# Side-chain swaps in a minibinder against a TfoX N-terminal domain-containing protein

The target was a TfoX N-terminal domain-containing protein from Microbacteriaceae.

Target sequence: MAEGFNQAFADVAFALQSDPDDDVTLDGDRLLVKGRLFAYLDGSALVVDLPAPRSADLIERGVAQPATGSTAATGAWTAITAEDDWPELASEAHQFVGEPAVGRDS

Starting binder sequence: SKRERAITSLLEQIFMVVLRHMEKLGKPVTAGSSKKLKEEAFKQFRKLAKGFLPDAPITDDQLRDFFFKALAAHN

Predicted starting complex, target first:
């Protein structure tokens, strides 16, 4: 259990749960906004649900890889291995998945 | 037991995450800090502990005891 603790993921969880909206749930290695999964830790990668154009751009630049999740993504599951990128991209996923479903197939 | 030591180790790591973040926010927390600031840090510690250990039988009183003992021992 202690061997699986990821400090960078805990830092992300802290920041998101400190948001005044208080709409983020931490559940093991998963982060949910209003019950919807938007990020999870998979080994040493953070997998985030981003708008498809954003995901494609990150993959084209070589800083992310396509991924899958236990649930269908709102946009595209995107794996990020560089921990320095996790706070910004997790925040983007939080905002994206937490938006009202206007213009999305949900 | 081995499970209890693993939980304690995890709680120690969460404690340090909380203190590091409070310091980054300009709110360093020590045993000598105001009661209000220490309670703010404890709230964050409790949130993370419950999140990382959703199925563990750890009460709020046990978390509180751990946090304030760790803080008293921390420089």
């Amino acid at each position: 259990m202690a061997e699986g603790f990821n400090q960078a993921f805990a830092d992300v969880a802290f920041a998101l749960q400190s948001d005044p909206d208080d709409d983020v749930t931490l559940d093991g290695d998963r982060l949910l906004v209003k019950g919807r999964l938007f990020a999870y830790l998979d080994g040493s990668a953070l997998v985030v649900d981003l708008p498809a154009p954003r995901s494609a751009d990150l993959i084209e630049r070589g800083v992310a890889q396509p991924a899958t999740g236990s649930t269908a993504a709102t946009g595209a599951w995107t794996a990020i291995t560089a921990e320095d990128d996790w706070p910004e991209l997790a925040s983007e996923a939080h905002q994206f998945v937490g938006e009202p479903a206007v213009g999305r197939d949900s | 037991s081995k499970r209890e030591r693993a939980i304690t180790s995890l709680l120690e790591q969460i404690f340090m995450v909380v203190l590091r973040h409070m310091e980054k926010l300009g709110k360093p927390v020590t045993a000598g800090s105001s009661k209000k600031l220490k309670e703010e840090a404890f709230k964050q510690f409790r949130k993370l502990a419950k999140g990382f250990l959703p199925d563990a039988p750890i009460t709020d009183d046990q978390l509180r005891d751990f946090f304030f003992k760790a803080l008293a021992a921390h420089n």

Every structure and binding outcome here came from prediction, and none was measured.

## Around the target's F5

Taken alone, the Q13->G variant was predicted to bind about as tightly as the starting design. Q13, in the binder's first helix, had rested against the target's F5, whereas glycine only grazed that ring. The glutamine side chain apparently contributed little, and the starting design stayed in place.

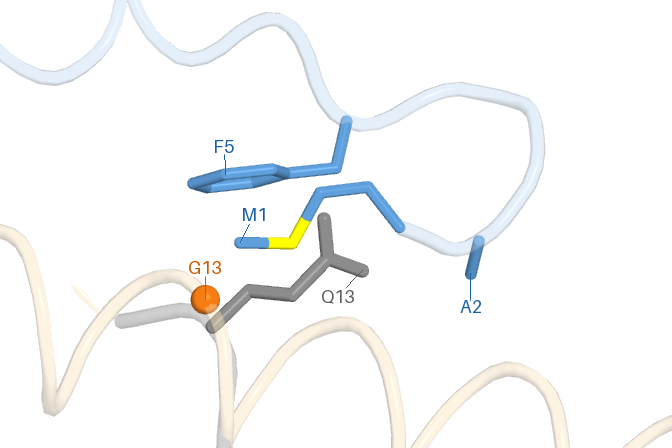
Q13->G, with the old side chain in gray, the new residue in orange and the target's M1, A2 and F5 in blue. Only one of the repeated predictions is pictured each time, with dashes for its possible hydrogen bonds; the description keeps to bonds found in a majority of the models.

Predicted affinity after F52->W was sharply reduced. F52, in the binder's second helix, had nestled among the target's F5, F9, A10 and L26, but with tryptophan the complex could not be modelled reliably. The larger indole was probably too bulky for this hydrophobic pocket.

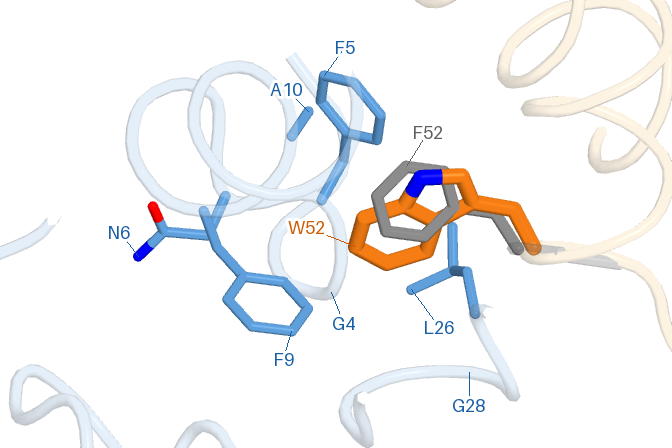
F52->W among the target's F5, F9, A10 and L26.

For L53->E, the computed binding outlook was neutral. Neither leucine nor glutamate at this binder loop position kept a consistent contact with the target, which may be why a charge was tolerated right beside the binder's F52. The swap was not kept.

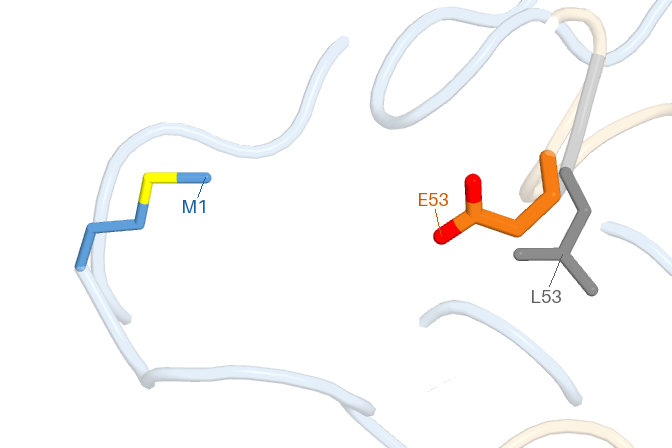
L53->E, shown with the target's M1.

The Q13->N variant improved predicted binding relative to the starting design and became the best design so far. Asparagine keeps the amide of glutamine on a chain one carbon shorter, and it lay against the target's F5 as glutamine had. The shorter amide may have fitted more comfortably, but the contacts alone did not explain the gain.

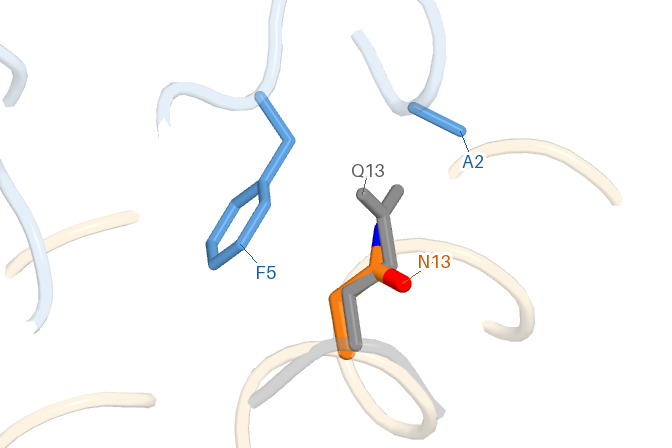
Q13->N beside the target's A2 and F5.

## Along the binder's second helix and beyond

Q44->H was tried next, and modelled binding rose. In the best design so far, the binder's Q44 had leaned on the target's F14; histidine lay against both F14 and S18. Its flat, polar ring plausibly suited a patch where an aromatic side chain adjoins a hydroxyl. H44 was carried forward with N13.

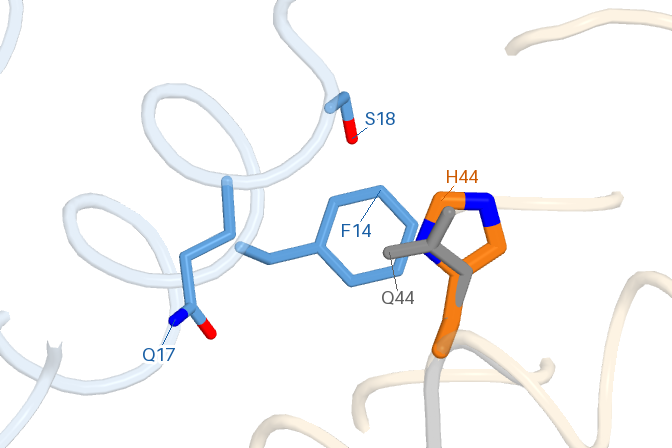
Q44->H with the target's F14, Q17 and S18.

With G51->P introduced, binding was expected to weaken greatly. The binder's G51 had made a backbone-to-backbone hydrogen bond with the target's loop residue G28, and the proline variant gave no trustworthy bound arrangement. Proline lacks an amide hydrogen and restricts the backbone, so it probably disrupted this close approach.

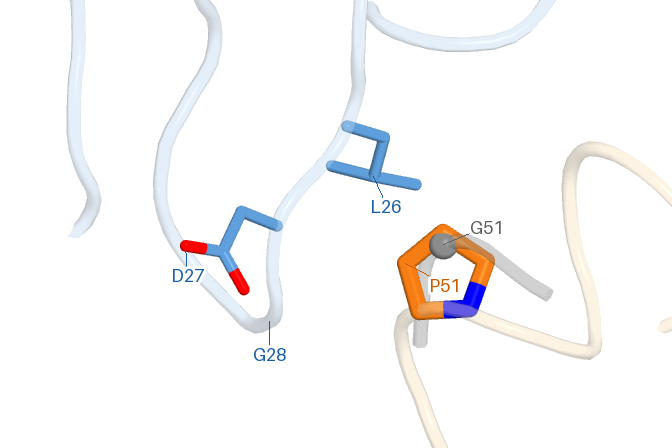
G51->P near the target's L26, D27 and G28.

On its own, F52->H was predicted to leave the binder holding far less tightly than the best design so far. Phenylalanine had contacted the target's F9, A10 and L26; histidine kept L26 and met F5, but lost F9 and A10. Together with the tryptophan result, this suggested a pocket that needs a nonpolar ring close to phenylalanine in size.

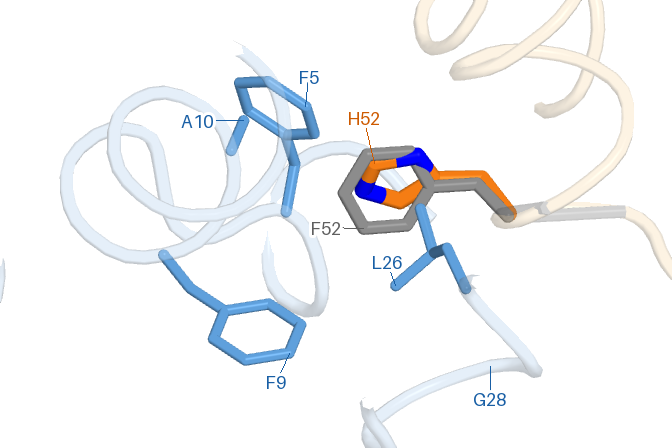
F52->H among the target's F5, F9, A10 and L26.

Computed affinity after K47->M was reduced. The binder's K47 had lain along the target's Q17 and formed a salt bridge with its D22. Methionine preserved the Q17 contact but had no charge to offer D22, which pointed to the salt bridge as the useful part.

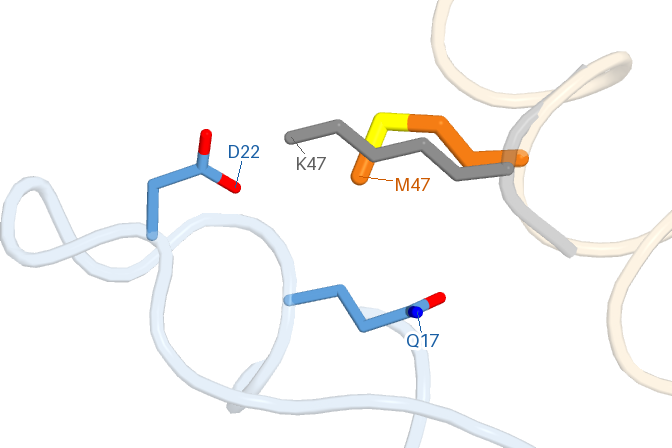
K47->M with the target's Q17 and D22.

The predicted binding outlook for K47->N was negative. Asparagine, short and neutral, lost the salt bridge to the target's D22 and only brushed its Q17. The binder's F52 gained contact with the target's F5, but neither that nor a polar amide seemed to compensate for the lysine.

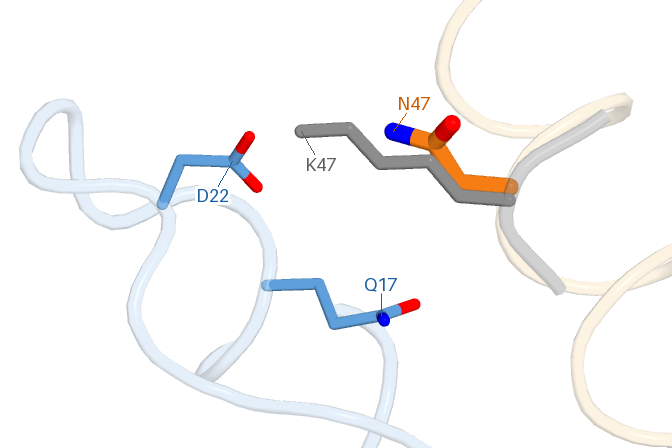
K47->N beside the target's Q17 and D22.

The H74->Q variant did essentially nothing to predicted binding and was not kept. This position lay in a loop at the binder's C-terminal end, where neither residue engaged the target in any lasting way.

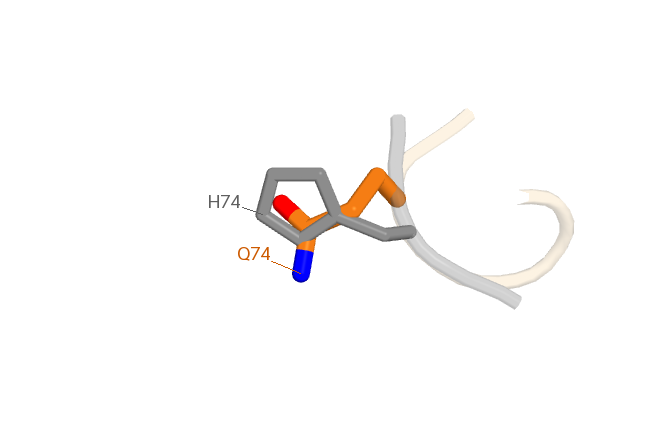
H74->Q, with no target residue near enough to be drawn.

When K47->G was tried, modelled binding dropped. Glycine gave up the salt bridge with the target's D22 and scarcely reached Q17, while the binder's H44 lost contact with the target's S18. All three replacements for K47 removed its positive charge, the likeliest common cause, and lysine stayed.

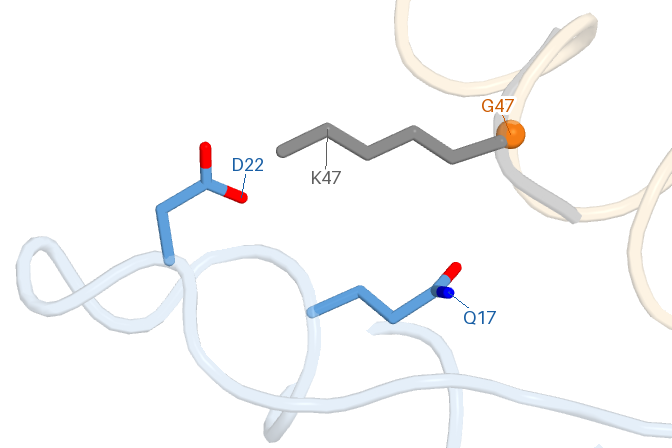
K47->G, shown with the target's Q17 and D22.

## Along the binder's first helix

With N13->W in the binder, binding was expected to become much weaker. Asparagine had touched only the target's F5. Tryptophan spread across F5, N6, Q7 and A10 and hydrogen-bonded to Q7, while the binder's V17 lost its contact with the target's F5. The bulky ring may have disturbed the neighbouring packing, at a cost its broader reach did not repay.

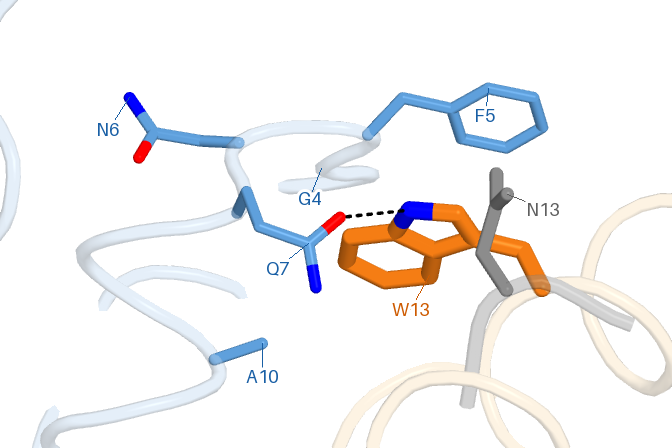
N13->W with the target's F5, N6, Q7 and A10.

Taken alone, the R20->P variant was predicted to bind about as tightly as the best design so far. The binder's R20 had formed a salt bridge with the target's D11, whereas proline made no persistent contact. Elsewhere, the binder's L25 and F52 picked up the target's F14 and F5, respectively. Those gains may have offset the loss, though proline usually strains a helix. Arginine was retained.

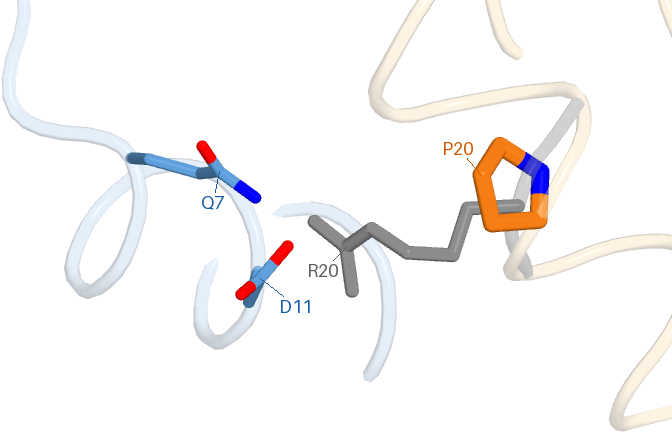
R20->P near the target's Q7 and D11.

Predicted affinity after I14->W fell steeply. The binder's I14 had only skimmed the target's F5, and with tryptophan no dependable placement on the target emerged. Such a light contact did not explain the loss; the large ring may have crowded the interface or the binder's own core.

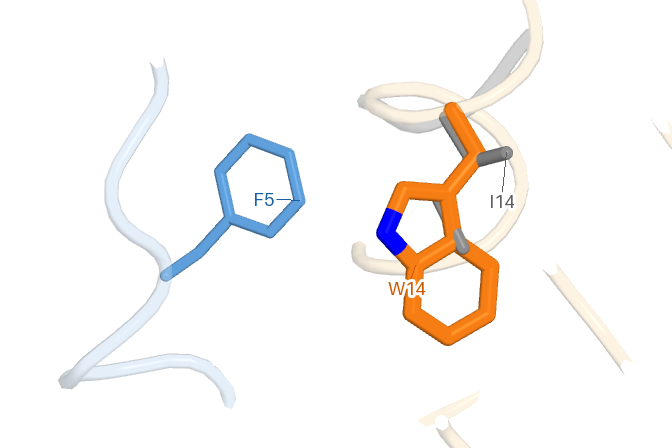
I14->W beside the target's F5.

For L10->F, the modelled binding outlook was neutral. Leucine had sat against the target's F5, and phenylalanine reached G4 as well. The binder's I14 and F52 also settled against the target's F5, but its H44 parted from the target's S18. These shifts may have cancelled out, and L10 stayed.

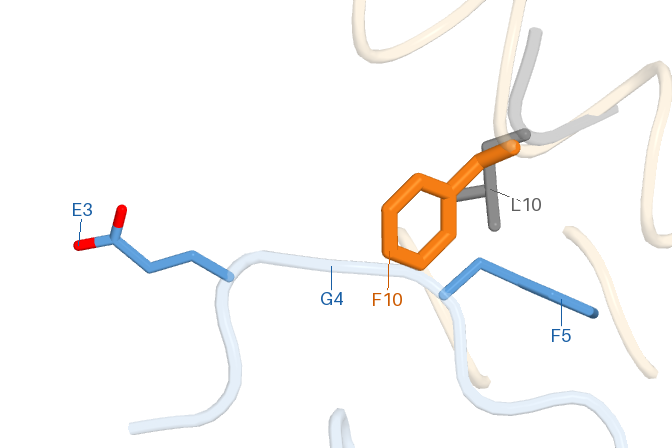
L10->F with the target's E3, G4 and F5.

Relative to the best design so far, H21->N improved predicted binding. Histidine had hydrogen-bonded to the target's D11 and pressed against both D11 and F14. Asparagine kept the hydrogen bond and the F14 contact without pressing on D11. The binder's M22 and L25 now reached the target's F14, and its I14 closed on the target's F5. The smaller residue may have let the helix sit more snugly, and N21 was carried forward.

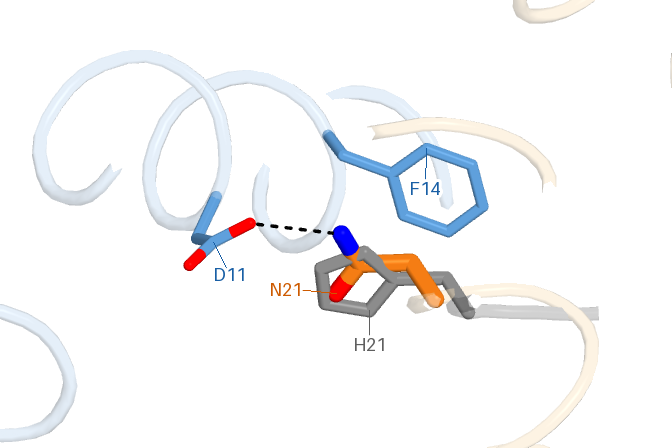
H21->N beside the target's D11 and F14.

Once V18->W was introduced, binding was expected to weaken severely. Both valine and tryptophan contacted the target's F14, but the binder's H44 lost the target's S18. That contact had also gone with L10->F at no net cost, so crowding around the target's F14 seemed a likelier explanation. Valine was retained.

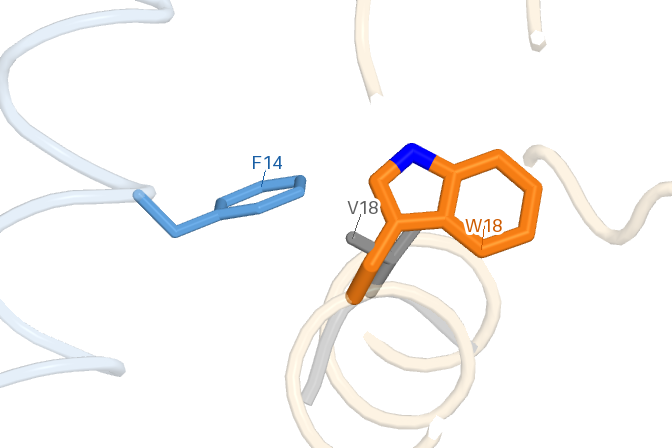
V18->W next to the target's F14.

R5->E was tried, and modelled binding held steady. Neither residue, near the start of the binder's first helix, stayed in touch with the target, so the charge reversal presumably had little to act on. The swap was not kept.

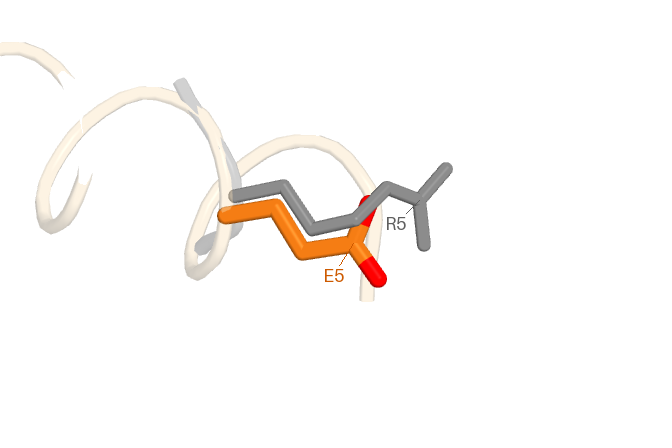
R5->E, with no target residue close enough to appear.

## The whole interface

The best design overall combined Q13->N, Q44->H and H21->N. Its interface was modelled with confidence, and it was predicted to bind far better than the starting design.

Final binder sequence: SKRERAITSLLENIFMVVLRNMEKLGKPVTAGSSKKLKEEAFKHFRKLAKGFLPDAPITDDQLRDFFFKALAAHN

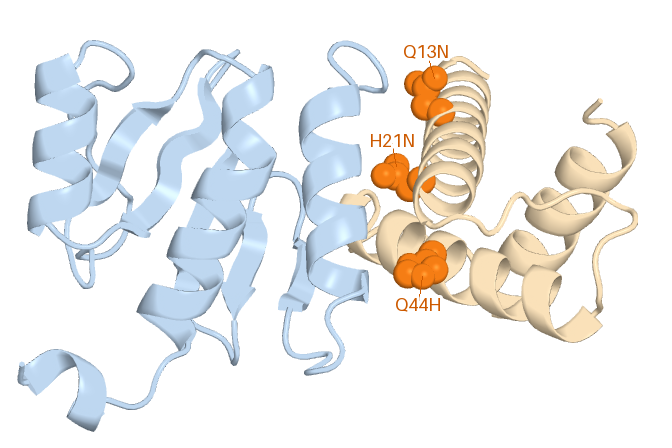
The final complex, with the target in pale blue, the binder in pale orange and the side chains changed by Q13->N, H21->N and Q44->H as orange spheres.

The predictions favored a binder that surrounded two aromatic residues of the target with closely fitted, mostly hydrophobic side chains. The target's F5 was met by the binder's L10, N13, I14, V17 and F52, and the target's F14 by the binder's V18, N21, M22, L25, H44 and L48. Within these patches, compact polar residues did best at three binder positions: asparagine at 13, asparagine at 21 with its hydrogen bond to the target's D11, and histidine at 44.

On the binder's second helix, the predictions also favored phenylalanine at 52 for the hydrophobic pocket, glycine at 51 for the backbone hydrogen bond to the target's G28, and a long, positive side chain at 47 to reach the target's D22. The salt bridge from the binder's R20 appeared more dispensable, and binder positions 5, 10, 53 and 74 tolerated the swaps tried. The binder changes to avoid, by these predictions, were tryptophan at 13, 14, 18 or 52, histidine at 52, proline at 51 and loss of the charge at 47.